# A minibinder against a YwpF-like protein

The target is a YwpF-like protein from Bacillaceae.

Target sequence: MKTFKIAGFFVNECAQLHEIKLVDGLIINKEDEKRTWLIELFVSKDYEETFSDYQKREDELNVQVLISHPNNDPAIFTAEMRDMKILDNGINVLLEGKLQKMRNEYAKQVLGKLVKEGLEGNALIEAFNQSIQRRHNTPTVKEQN

Starting binder sequence: MTFKELFEKFYNSPEFMDFVKRLAREGVTDKQFEAEVVKRYPGQDDMFHRAMFFLFELARMDQ

Modelled complex:
């Protein structure tokens, strides 16, 4: 089991990336057979309605996590609300996640393939962007906004 | 002590994890768990109780 501080947390909804401002956060790779990740968030009470709505929907959330450092590439998870506990000084939120893939690893594979095919300059950039956009649907707020 | 340091300290305590796992197997409520933690570790701050509760949730998920 490996534990990491969360430097940033975002929910992707309707092709928009919404930042959740954390007081504190911990992400854990359980390293189990199911490849389970746990995400603990501590947020201000201003987020009560937001997380209550997530819990009521019982839908999987698409989330992005900056693990350990704000300059790291985001890790992308599908996550489920497991628990929400309202405390005197904030809200404790627990999510269970499955890592979809590090976005940069897929991007590296695409870029390497395009370079091997002989694409260069603007043609390379354009083909790369098309490949990434088709796969992801919409560029995230972090990169486009 | 940071939340991460508290979590790691107590997760790596076999005695504490046996206590938490027992309460999870018994199916105690959140309030019952908090009462047991207060009884065993009186006078702790909010960060301590958050870390203990997170360890309890982890143990419940592993049931």
């Amino acid at each position: 089991m490996k534990t990491f501080k969360i430097a940033g947390f975002f929910v992707n909804e309707c092709a928009q990336l919404h930042e959740i401002k954390l007081v504190d956060g911990l992400i854990i790779n359980k390293e189990d057979e199911k490849r389970t990740w746990l995400i603990e968030l501590f947020v201000s009470k201003d987020y009560e309605e937001t997380f209550s709505d997530y819990q009521k929907r019982e839908d999987e959330l698409n989330v992005q996590v900056l693990i350990s450092h704000p300059n790291n590439d985001p890790a992308i998870f599908t996550a489920e609300m497991r628990d929400m506990k309202i405390l005197d000084n904030g809200i404790n939120v627990l999510l269970e996640g499955k890592l979809q893939k590090m976005r940069n690893e897929y991007a590296k594979q695409v870029l390497g393939k395009l370079v091997k095919e002989g694409l260069e300059g603007n043609a390379l950039i354009e083909a790369f962007n098309q490949s990434i956009q088709r796969r992801h649907n919409t560029p995230t707020v972090k990169e486009q906004n | 002590m940071t939340f991460k340091e508290l979590f790691e300290k107590f997760y790596n305590s076999p005695e504490f994890m046996d206590f938490v796992k027992r309460l999870a197997r018994e199916g105690v409520t959140d309030k019952q768990f908090e009462a047991e933690v207060v009884k065993r570790y009186p006078g702790q701050d909010d960060m301590f109780h958050r870390a203990m509760f997170f360890l309890f949730e982890l143990a419940r998920m592993d049931q």

All structures and binding changes here are computational predictions rather than experimental observations.

## Helices 4 and 1 against the target's strands

The first candidate changes the binder by Phe54→Ile + Asp62→Met. In the parent sequence, meaning the best design so far, Phe54 rests against target Leu26, Ile28, Glu40 and Leu94, while Asp62 forms a salt bridge with target Lys30. The predicted outcome is a loss of binding. The candidate cannot be placed reliably on the target, and either mutation could be responsible.

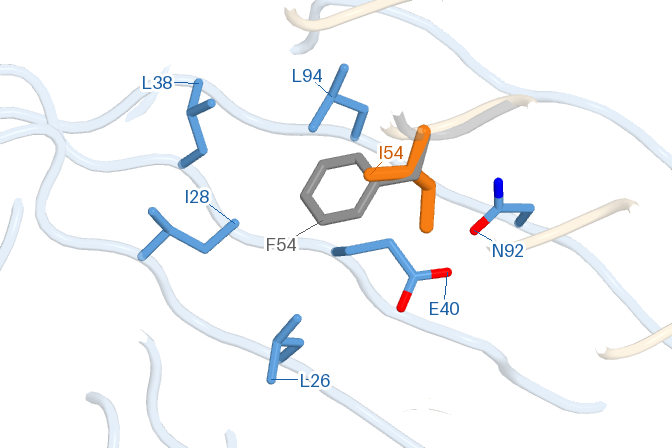
Phe54→Ile is overlaid on the parent's pose near target Leu26, Ile28, Glu40 and Leu94, with the old side chain gray, the new one orange and target residues blue. Throughout, dashed lines are the polar contacts of just the one model drawn; the text goes by what most predictions agree on, which may be fewer bonds.

Arg50→Ile alters a helix 4 residue that pairs with target Asp24 and touches Phe42 and Leu87. Here's the takeaway: predicted binding deteriorates. The new contacts are uncertain, but a short, uncharged isoleucine cannot keep the salt bridge.

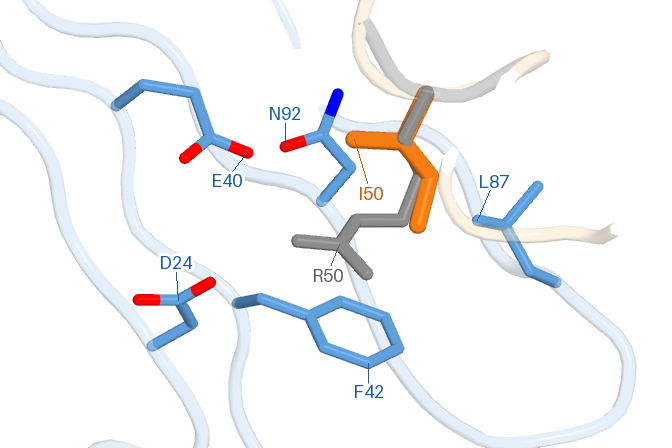
Arg50→Ile is overlaid on the parent's pose near target Asp24, Phe42 and Leu87.

Phe7→Tyr adds a hydroxyl to a helix 1 ring lying against target Met1, Thr3, Leu26 and Ile28. As a result, affinity is predicted to fall. No dependable pose emerges; this largely nonpolar patch may offer the hydroxyl no suitable partner.

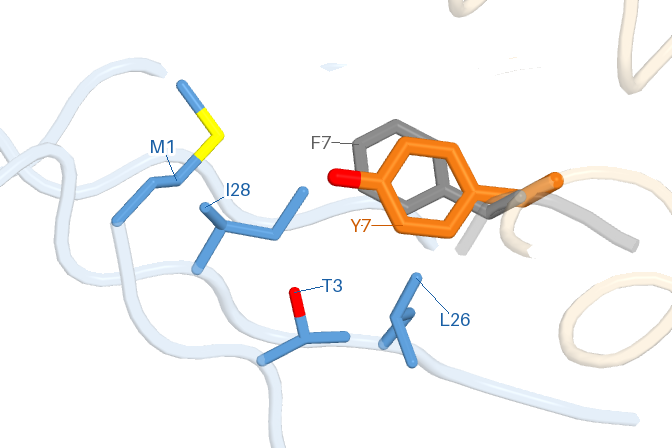
Phe7→Tyr is shown with target Met1, Thr3, Leu26 and Ile28.

Lys4→Tyr replaces a helix 1 side chain that leans on target Thr3 and Leu26. With tyrosine in place, modelled binding is weaker than for the parent sequence. Its placement is unresolved, though a rigid ring may fit less easily than flexible lysine.

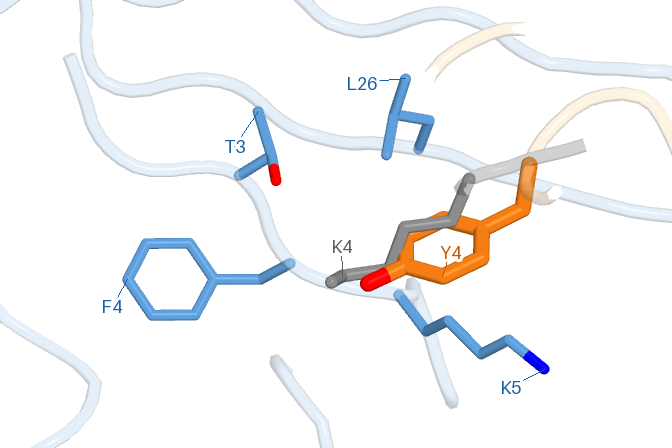
Lys4→Tyr is shown with target Thr3, Phe4, Lys5 and Leu26.

Arg50→Leu returns to the binder's partner for target Asp24. It leaves a weaker predicted binder, with no trustworthy pose. Since leucine and isoleucine both fall short, nonpolar contact probably cannot replace arginine's charge and reach.

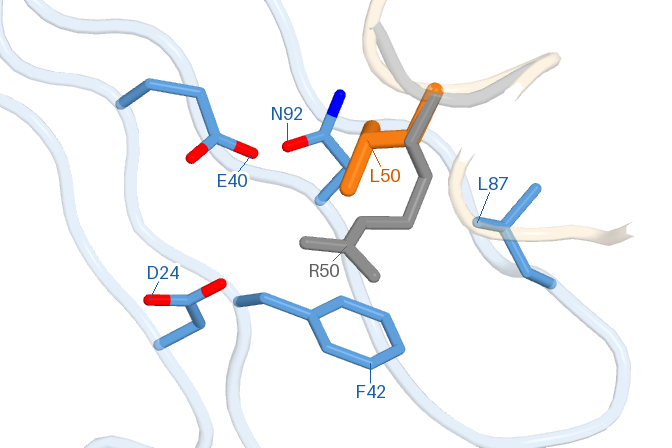
Arg50→Leu is overlaid on the parent's pose near target Asp24, Phe42 and Leu87.

## On and off the contact face

Asp18→Glu + Ala35→Arg changes positions in binder helices 2 and 3, neither in steady contact with the target. The computed outcome is no real change in binding. The new side chains also find no lasting partner, which probably explains why, and neither is kept.

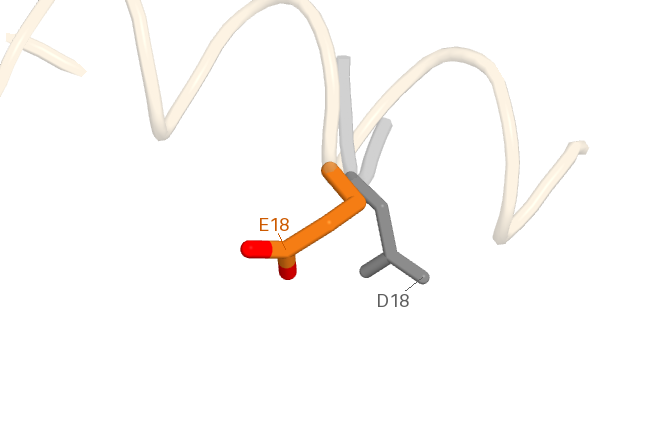
Asp18→Glu is shown, with no target residue near enough to draw.

Glu8→Asp + Arg50→Glu shortens a side chain hydrogen-bonded to target Thr3 and reverses the charge facing target Asp24. The takeaway is that binding is expected to deteriorate. The pose is uncertain. Repulsion from Asp24 is plausible, but its effect cannot be separated from that of the shorter residue 8.

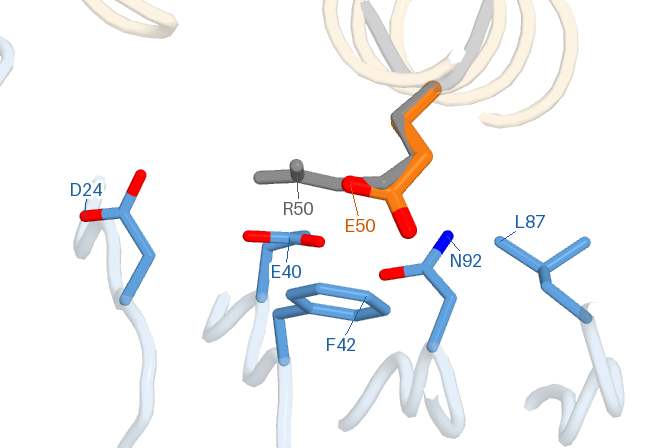
Arg50→Glu is overlaid on the parent's pose near target Asp24 and Glu40.

Lys4→Leu puts a nonpolar residue where lysine meets target Thr3 and Leu26. As a result, predicted affinity drops, and no clear pose is found. Leucine and tyrosine both remove a positive charge and a flexible chain, so either feature may matter.

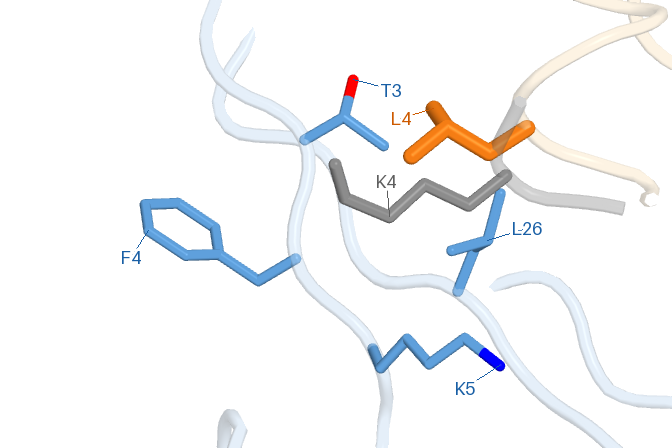
Lys4→Leu is shown with target Thr3, Phe4, Lys5 and Leu26.

## Along helix 4

Met61→Trp enlarges a binder residue that touches target Leu38 and Glu96. With tryptophan in place, predicted binding is about the same as for the parent sequence, so methionine stays. The ring keeps both contacts and also reaches target Thr36 and Arg82, suggesting that extra contact here is worth little.

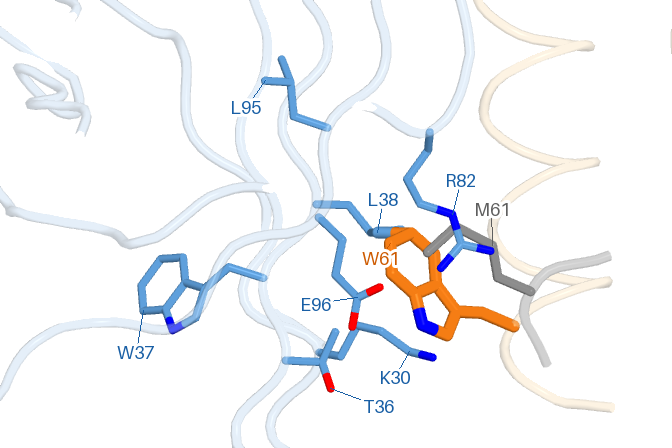
Met61→Trp is shown with target Thr36, Leu38, Arg82 and Glu96.

Asp62→Trp replaces the acid paired with target Lys30. The mutation leaves a weaker binder in the prediction. Where the ring would sit is unclear, but losing the salt bridge is a likely cost.

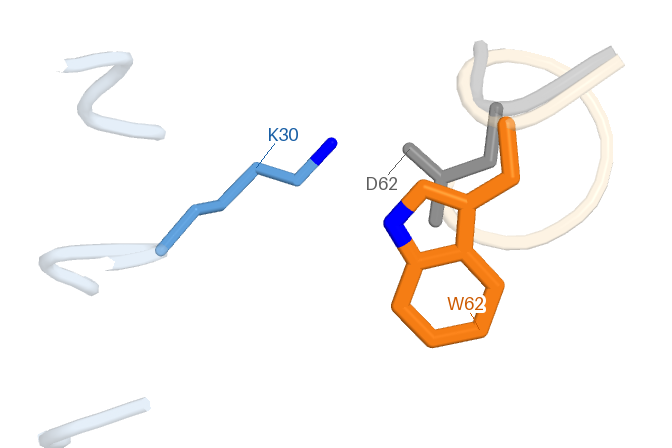
Asp62→Trp is overlaid on the parent's pose near target Lys30.

Phe53→Arg exchanges a ring lying against target Lys85 for a long, positive side chain. The outcome is a large predicted gain in binding, and this candidate becomes the parent sequence. Arg53 still touches Lys85 and adds a hydrogen bond to target Asn92, while binder Arg50 shifts from target Phe42 and Leu87 toward Asp24. Arginine probably suits the site because its stem preserves packing while its tip donates a hydrogen bond, which phenylalanine cannot do.

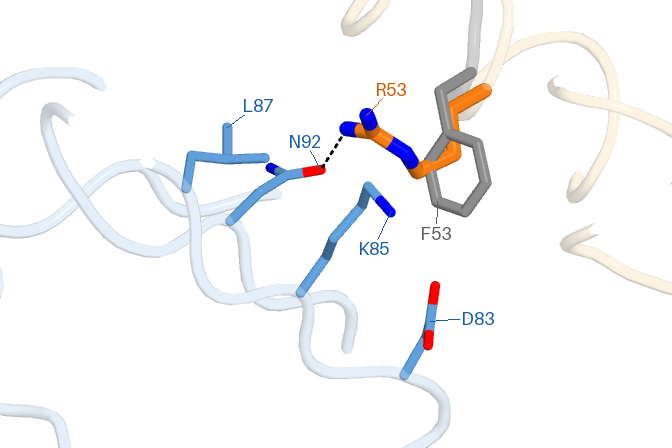
Phe53→Arg is shown with target Asp83, Lys85, Leu87 and Asn92.

Arg50→Phe removes an arginine that now forms salt bridges with both target Asp24 and Glu40. Here's the takeaway: modelled binding deteriorates sharply. No reliable pose is available, but every replacement tried here lacks the positive charge these acids appear to favor.

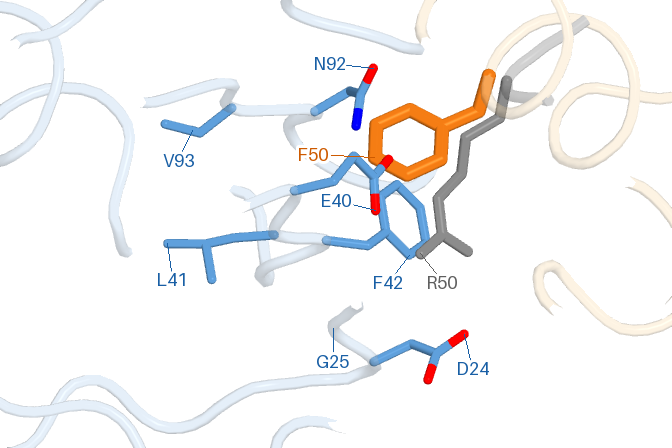
Arg50→Phe is overlaid on the parent's pose near target Asp24, Glu40 and Phe42.

Asp62→Asn neutralizes the binder's partner for target Lys30 while nearly preserving its shape. As a result, computed affinity declines. Asn62 still reaches Lys30, but through a hydrogen bond instead of a salt bridge, suggesting that the charge itself matters.

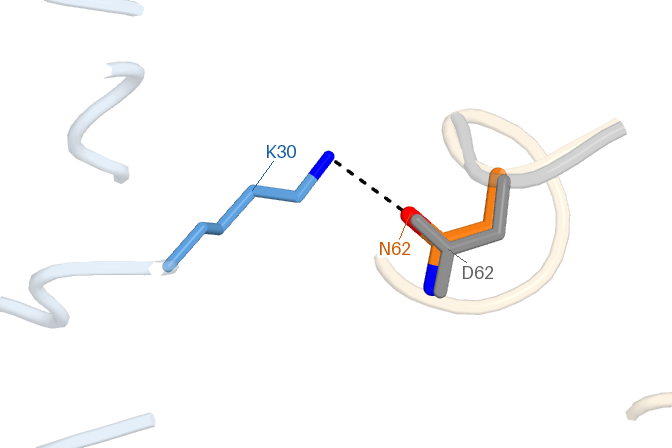
Asp62→Asn is shown with target Lys30.

## The tip of helix 1

Phe3→Ser removes a binder ring that contacts target Leu26 and Glu40. With serine in place, predicted binding is stronger than for the parent sequence, and the mutation is carried forward. Ser3 hydrogen-bonds to target Asp24. Elsewhere, binder Asp46 gains contact with target Phe42, Leu87 and the Asp88 backbone, while binder Glu8 loses its hydrogen bond to target Thr3. A small polar residue may suit this acidic neighborhood, although the wider rearrangement could also contribute.

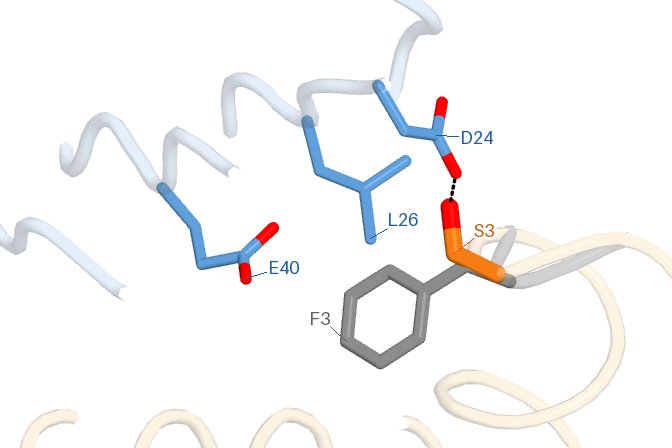
Phe3→Ser is shown with target Asp24, Leu26 and Glu40.

## Helix 3 and the middle of helix 4

Asp30→Arg reverses a negative charge on binder helix 3 that sits close to target Asp83. This leaves a stronger predicted binder, which becomes the parent sequence. Arg30 lies against target Arg82 and Asp83 and hydrogen-bonds to the Arg82 backbone. That bond and the relief of repulsion probably both help.

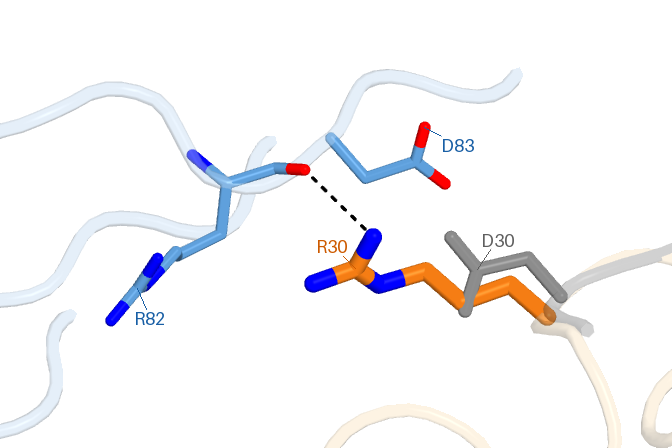
Asp30→Arg is shown with target Arg82 and Asp83.

Glu34→Asp + Phe54→Ile shrinks two binder residues. Glu34 forms a salt bridge with target Lys85 but sits near the like-charged Asp83; Phe54 touches target Leu26, Ile28, Leu38, Ile39, Glu40 and Leu94. The predicted outcome is a gain in binding, and both mutations are kept. Asp34 loses the bridge and remains near Asp83, and Ile54 touches only Glu40. Meanwhile, binder Phe7 and Glu57 gain contact with target Met1 and Leu94, respectively. These contacts do not readily explain the gain, and neither mutation can be credited alone. Phe54→Ile also appears in the first candidate, so its effect may depend on the surrounding sequence or be masked by its companion.

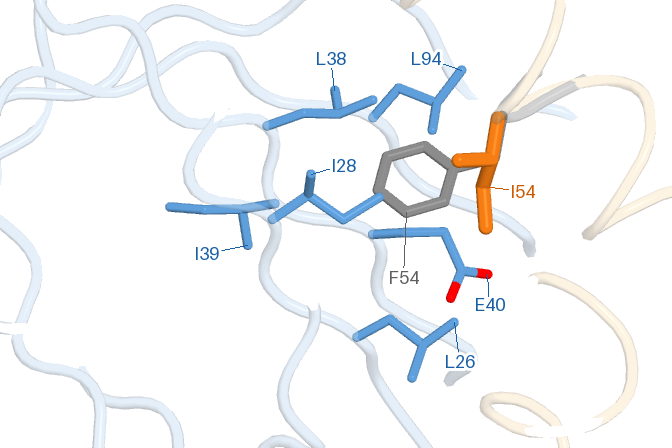
Phe54→Ile is shown with target Leu26, Ile28, Glu40 and Leu94.

## The whole interface

The best design carries Phe3→Ser + Asp30→Arg + Glu34→Asp + Phe53→Arg + Phe54→Ile. It is predicted to bind far better than the starting sequence, and its interface is modelled with confidence.

Final binder sequence: MTSKELFEKFYNSPEFMDFVKRLAREGVTRKQFDAEVVKRYPGQDDMFHRAMRILFELARMDQ

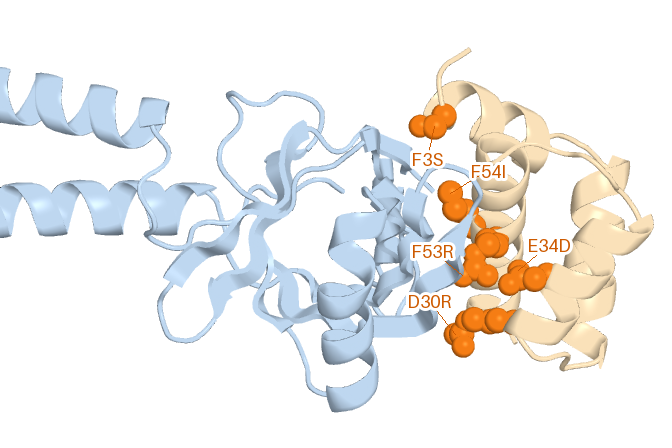
The final complex shows the target in pale blue and the binder in pale orange, with side chains that differ from the start as orange spheres.

The predictions favor a binder that meets the acidic residues of this target's strands with arginines: Arg50 for Asp24 and Glu40, Arg53 for Asp83 and nearby Asn92, and Arg30 beside Asp83 and the Arg82 backbone. They also favor a negative charge at binder position 62 for target Lys30, and a small hydrogen-bonding residue at position 3.

Nonpolar contact comes from binder Phe7 and Leu58 around target Met1 and Ile28, with binder Lys4 alongside target Leu26. Position 61 accepts methionine or tryptophan, while isoleucine at 54 is supported only together with Asp34 in the final sequence. The predictions argue against hydrophobic or acidic residues at 50, a neutral residue at 62, tyrosine at 7, and leucine or tyrosine at 4.